The target is the C-type lectin domain of rat C-type lectin domain family 2 member D5: VGNKCFYFNEIPSNWTLSQTLCKEQGAELARFDTEEELNFLRRYKGSSGYWFGLHRESSAHPWKWTDNTEYNNSVSIGGDEKHGFLSDNGFSSGRGYIVRKSICRKPNSY

The starting design is an 83-residue minibinder: EEEEEFEEYEKINEEIDEDVNLSYLKQTFIYEDKNGNTLKLTLEYRKGKKLSIEIKSSGNPKKFRKEIKEFIEDFKKILKKLQ

Predicted complex (target, then binder):
């Protein structure tokens, strides 16, 4: 059901370019609405870090999804950087100019 | 240290090039049903070199007919955007 909305970009790009690539296919960098979705992504992602749809203005600002809604901090995000990626150990933050693989999500709503 | 600031400045300069580059594309689509059966589709494109699609499934592949049809429609959109 909900799992059908995610796909992985396996060619590394910086965070901004990764979001642009998702948008070219009618998607966005992934947000995770349920624990089930996160568990699905952890099962199938590769061994490296993947950008997903969290960003912030600075380490002193709240995390926001790509649609600028505020992240509820249900899973802690390690580090002091401005862009979120999914690592093997959970959520981490990184400098947005670093190239990483990425996860896109197509809208579920019809 | 000065060297650390110089390296950060170079990383900032890399941000200027924001155009999407569709000369290289590799995407993995994974669908999972309620019984744990999977469909995995991998699309790889390299301009002037390679275009490949790999489809792997477990269980009865006919149960993924809708997902395969959806991928075909996505692939048509991707084709329009390749360089």

The binder's second strand lies along a target strand, with binder K26 and T28 forming backbone hydrogen bonds to target E10 and F8. Binder Q27 and F29 rest against target Y7, while binder I30 and E32 meet F40 and Y44 on a target helix. From the binder's helix, D74, I78 and K81 reach target K106, Q25 and E24, respectively. All structures and binding effects described here come from computer prediction, not from measurement.

The first candidate carries I30V and E32M, and it comes out far behind the starting design in the prediction. Both original residues contact target F40 and Y44, and the glutamate adds a salt bridge to target R43 and a hydrogen bond to Y44. Methionine cannot replace those polar interactions, but no reliable complex is modelled, so the cause is uncertain.

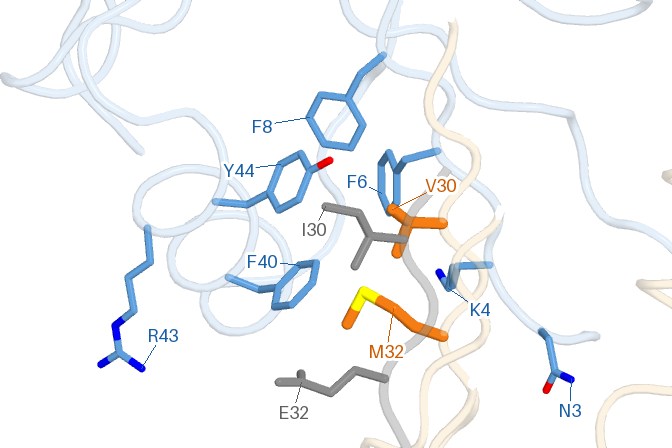
I30V and E32M near target F40, R43 and Y44, with old side chains in gray, new ones in orange and target residues in blue. In every panel, a dashed line is a polar contact in that particular model; a bond that most other predictions lack is treated as absent in the text.

With E8I and E14R, predicted affinity is about the same. Both positions lie on the binder's first strand and make no lasting target contact before or after mutation. The binder shifts, gaining backbone pairing with target F6 and K4 but losing side-chain contacts elsewhere. The starting design remains the running best.

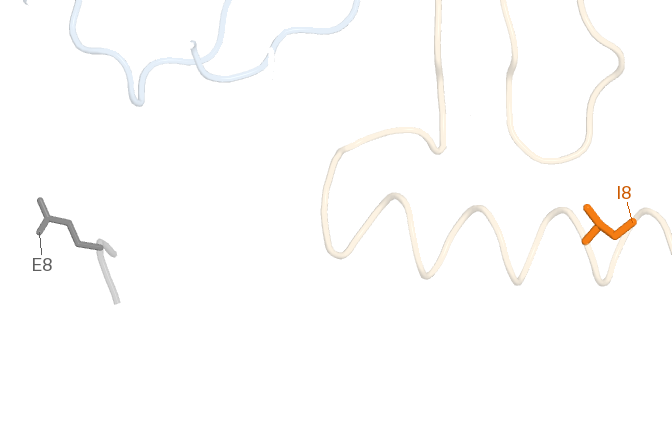
E8I, with the old binder laid onto the new pose and no target residue close enough to draw.

Next come V20I and F29L, which lower predicted affinity. Binder loop position 20 only grazes the target with either residue. Leucine at 29 still meets target Y7, but the binder moves, and its T28 and E32 no longer lie against target F8 and Y44. An aromatic ring may suit the tyrosine better than leucine does.

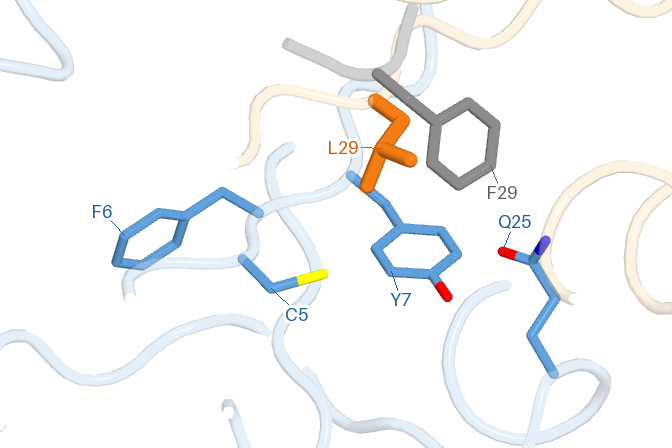
F29L beside target C5, F6, Y7 and Q25.

The candidate with E2S and I30V comes out ahead in the prediction and becomes the running best. Binder position 2 has no stable contact either way. Isoleucine at 30 touches target F40 and Y44, whereas valine, in a shifted pose, also reaches target F6 and F8 and pairs with the backbone of F6. Binder E32 gives up its polar bonds to target R43 and Y44 and gains backbone pairing with target K4. The smaller valine plausibly lets the strands draw together, although its effect is not separated from that of E2S.

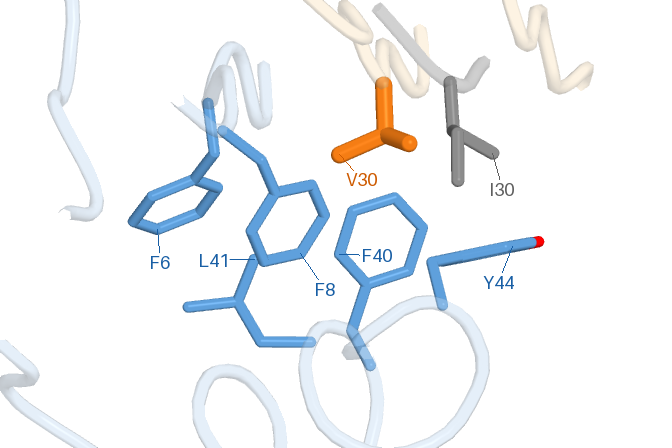
I30V among target F6, F8, F40 and Y44.

Adding T28M and V30S leaves predicted affinity far lower, and the binder cannot be placed with confidence. In the running best, both positions pair with the target backbone and lean on target F8. Threonine and valine are beta-branched residues that favor strands, so replacing them may loosen the pairing, and serine offers little to an aromatic patch.

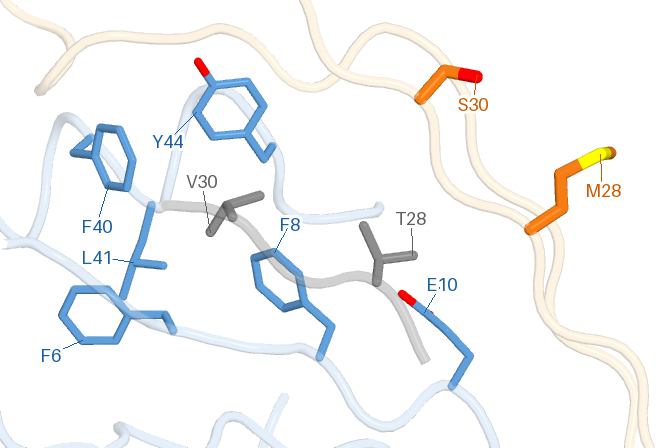
T28M and V30S laid onto the earlier design's pose, near target F6, F8, E10 and Y44.

Y31L with D74S finishes roughly level with the running best in the prediction. Binder Y31 lies against target N3 and C5, and leucine keeps C5 while picking up target Y110. Serine at 74 loses the aspartate's salt bridge to target K106 but hydrogen bonds to target Q25. Neither mutation is carried forward from this candidate.

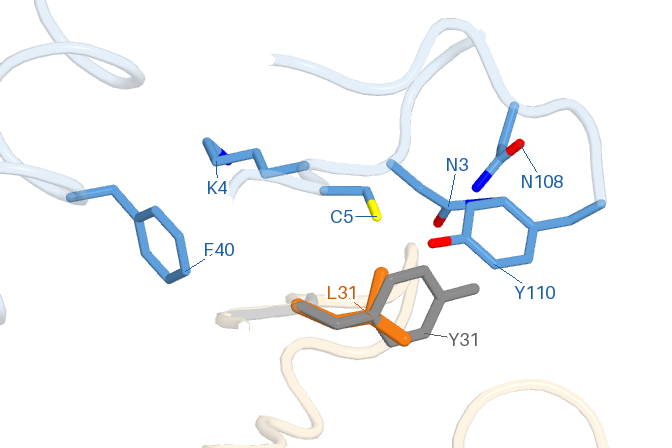
Y31L near target N3, C5 and Y110.

F29Q and I78T put the next candidate far behind in the prediction. Glutamine keeps the phenylalanine's contact with target Y7, adds a hydrogen bond to it and reaches target C5. Threonine, however, only brushes target Q25, where isoleucine rests against both E24 and Q25. Both mutations remove nonpolar surface, which the new hydrogen bond apparently cannot offset.

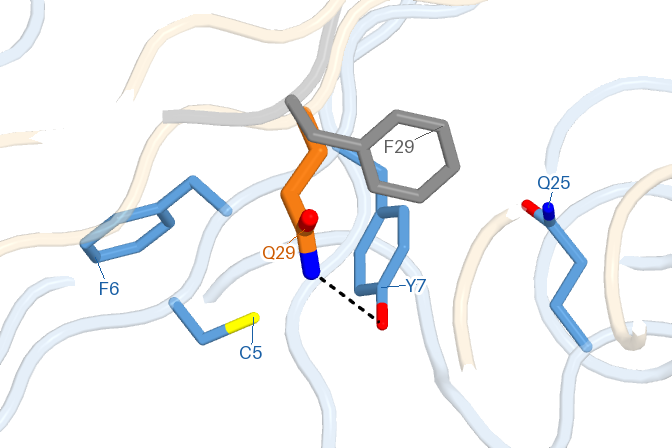
F29Q beside target C5, Y7 and Q25.

Predicted affinity is much lower with K26R and F29I. Binder K26 lies along target E10 and F29 against target Y7, but the candidate yields no dependable pose to compare. Since arginine preserves the charge, losing the ring at 29 is a plausible cause, though an unproven one.

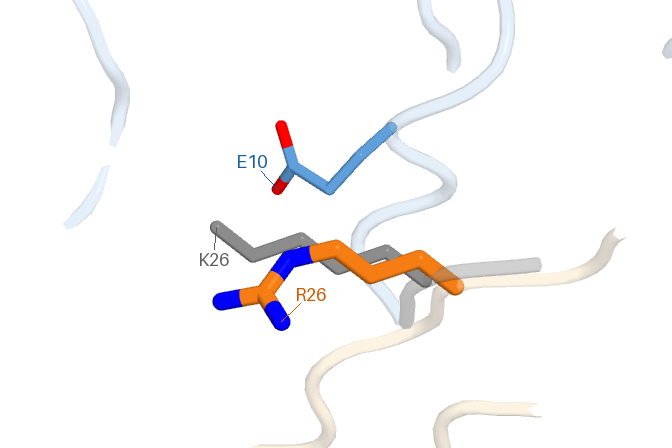
K26R next to target E10.

Pairing Y31L with D33N leaves predicted affinity essentially unchanged. Leucine retains the tyrosine's contact with target C5 but not with N3, and binder position 33 only skims target N3 with either side chain. This end of the binder strand seems to tolerate both mutations, but neither is kept.

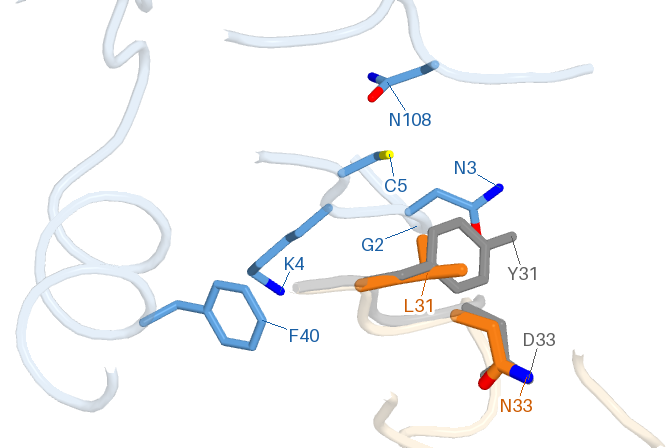
Y31L and D33N near target N3, K4 and C5.

The candidate carrying E18D and E32F falls far behind in the prediction. Binder loop position 18 stays out of the interface. Phenylalanine at 32 keeps the backbone bond to target K4 and contacts target K4, F6 and F40, but it cannot form the glutamate's salt bridge to K4. Binder T28 also stops resting on target F8. Charge may matter more at 32 than added hydrophobic surface.

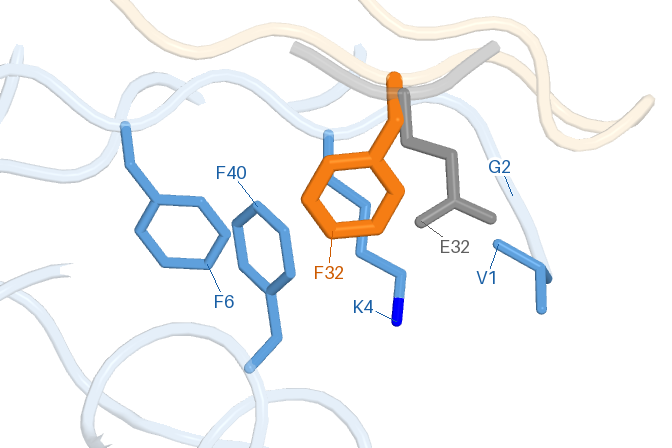
E32F beside target K4, F6 and F40.

Q27H and L82F together give far lower predicted affinity. Binder Q27 normally sits against target Y7 and hydrogen bonds to target N9 and Q25, while L82, near the binder's end, touches target L21. Rigid rings may fit these spots poorly, but the modelled complex is too uncertain to show which mutation matters.

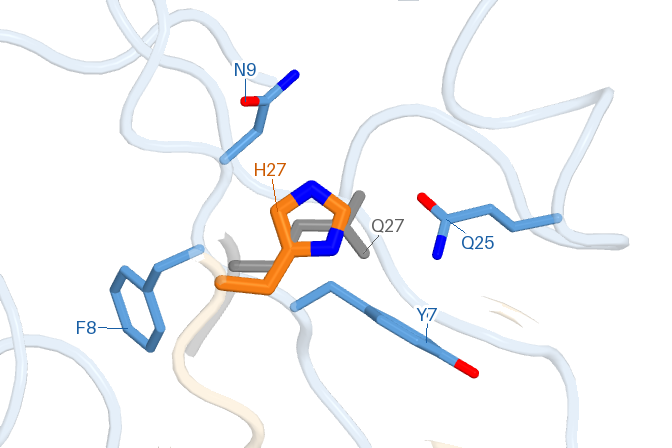
Q27H among target Y7, N9 and Q25.

With L25W and I78D, the design trails the running best by a wide margin in the prediction. Binder L25 hardly reaches target I11, whereas tryptophan, in a rearranged pose, contacts target F8 and Y44. Position 78 leaves target E24 and Q25 for F40 and Y44, where the aspartate also forms a salt bridge with target R43. These gains seem not to repay the lost packing of binder Q27 and T28 against the target strand.

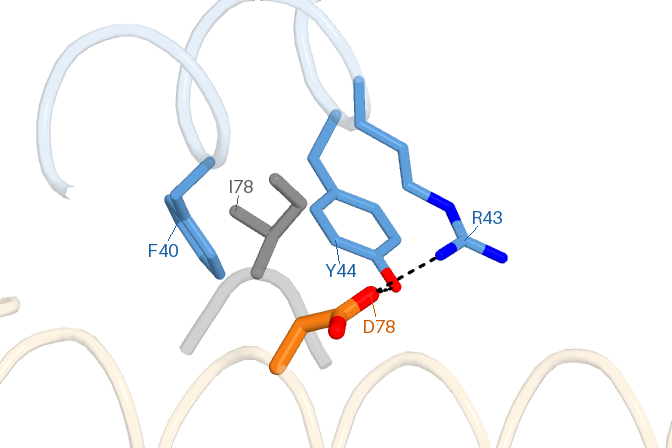
I78D near target F40, R43 and Y44, with the old binder laid onto the new pose.

The next pair is Y31R and K77R, and predicted affinity drops sharply. Binder Y31 covers target N3 and C5, while K77 on the binder helix only just meets target E24. No trustworthy pose emerges for the arginines. One possibility is that position 31 needs an uncharged packing surface, which tyrosine and leucine both supply.

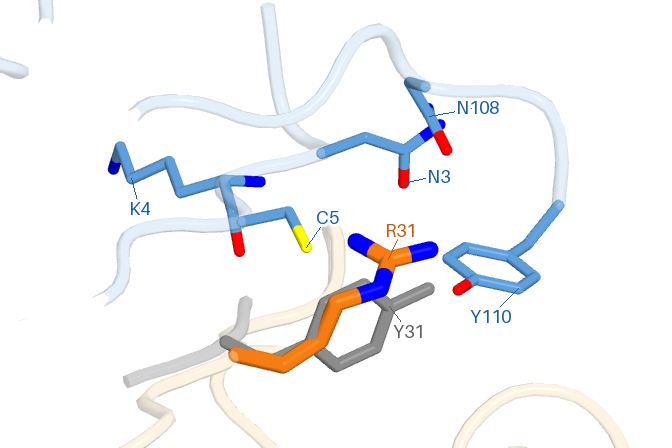
Y31R near target N3, K4, C5 and Y110.

Q27Y with T28Y comes out far behind in the prediction. Tyrosine at 27 keeps the hydrogen bond to target N9 but loses the one to Q25, along with the contact with Y7. Tyrosine at 28 stays on target F8 and reaches the backbone of target Y44 and G46. The binder shifts and its E32 loses the salt bridge to target K4, suggesting that the larger rings displace the strand.

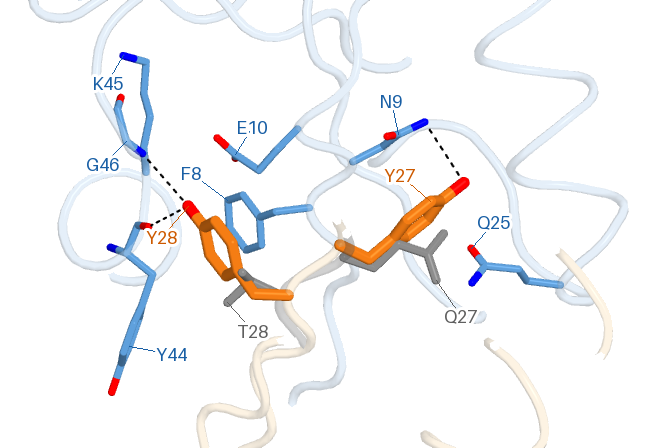
Q27Y and T28Y among target F8, N9, Q25, Y44 and G46.

D74S and I78L give higher predicted affinity, making this candidate the running best. Serine keeps the backbone hydrogen bond to target Q25 and trades the salt bridge to target K106 for a side-chain bond to Q25. Leucine lies against target E24 and Q25, as isoleucine does. Because D74S makes little difference alongside Y31L, the gain may come from leucine's shape or from the combination, and the contacts do not settle which.

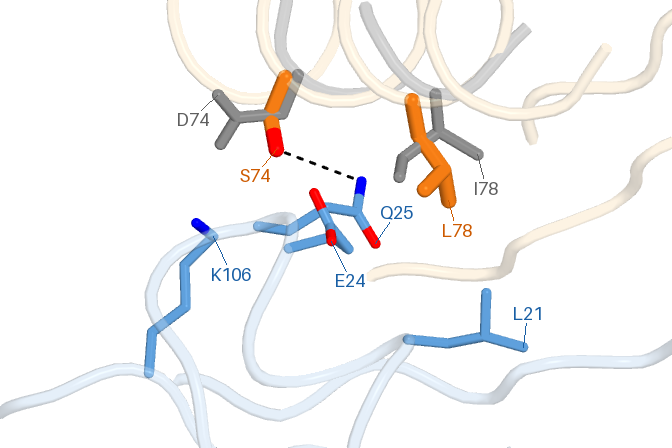
D74S and I78L near target L21, E24, Q25 and K106.

On this new background, V30A and D33N leave predicted affinity much lower, with no credible placement of the binder. Binder D33 is peripheral, and D33N is tolerated alongside Y31L, so suspicion falls on V30A. Alanine is probably too small to fill the space that valine occupies among target F6, F8, F40 and Y44.

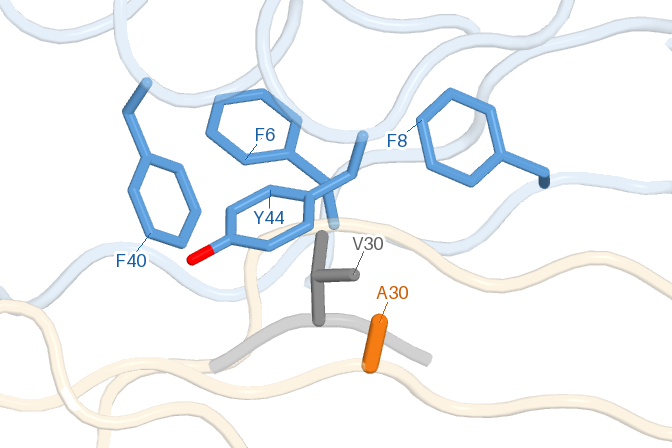
V30A laid onto the earlier design's pose, among target F6, F8, F40 and Y44.

The candidate with F29M and V30I comes out behind in the prediction. Methionine keeps the contact with target Y7 and adds target C5. Isoleucine retains the backbone bond to target F6 but no longer packs against that residue, and binder Q27 and T28 lose their packing with target Y7 and F8. Extra bulk at 30, the missing ring at 29, or both may unseat the strand.

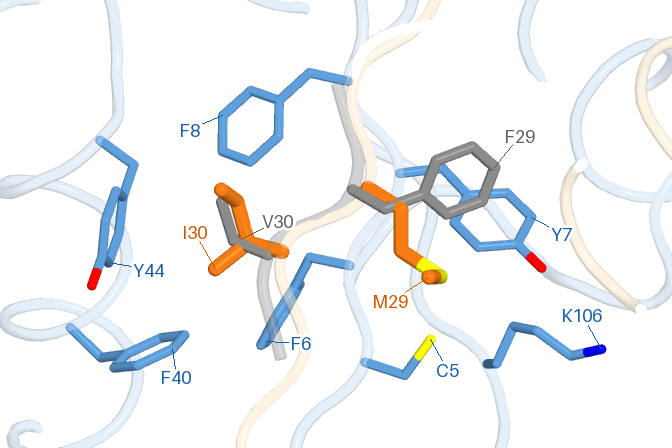
F29M and V30I near target C5, F6, Y7, F8, F40 and Y44.

With E32P and L78H, predicted affinity is far lower, and the bound arrangement is unresolved. Proline lacks both the amide hydrogen used in strand pairing and the charge that binder E32 offers target K4. Histidine puts a polar ring where leucine meets target E24 and Q25. Either mutation could account for the loss.

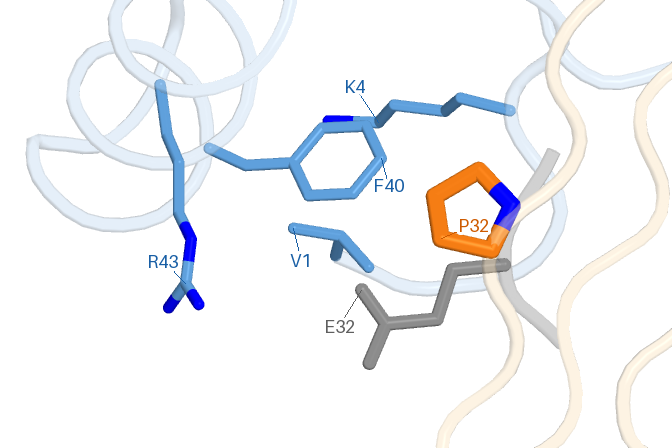
E32P near target K4, F40 and R43.

The best design overall carries E2S, I30V, D74S and I78L, and it comes out far ahead of the start in the prediction, with a confidently modelled interface: ESEEEFEEYEKINEEIDEDVNLSYLKQTFVYEDKNGNTLKLTLEYRKGKKLSIEIKSSGNPKKFRKEIKEFIESFKKLLKKLQ

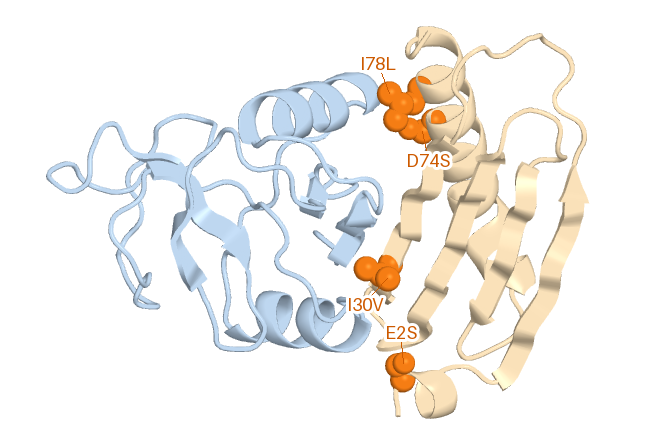
The whole final complex, with the target in pale blue, the binder in pale orange and the side chains of E2S, I30V, D74S and I78L as orange spheres.

The predictions favor a binder strand whose positions 26, 28, 30 and 32 pair with the backbone of target E10, F8, F6 and K4. At 30 they favor valine, which appears large enough to fill the patch of target F6, F8, F40 and Y44 yet compact enough to let the strands sit close. Around it, they favor binder Q27 for hydrogen bonds to target N9 and Q25, a small branched T28 on target F8, an aromatic F29 on target Y7 and an acidic E32 beside target K4. Either tyrosine or leucine serves at 31, against target C5. On the binder helix, the preferred combination is an aliphatic leucine at 78, against target E24 and Q25, with serine at 74, where the salt bridge to target K106 seems dispensable.

Because the mutations come in pairs, these preferences for single positions remain inferences. With that caution, the predictions argue against very small residues at 30, bulky replacements at 27 and 28, removing the ring at 29 or the charge at 32, arginine at 31, and polar residues at 78. They also give little reward to new contacts gained at the expense of the strand's fit.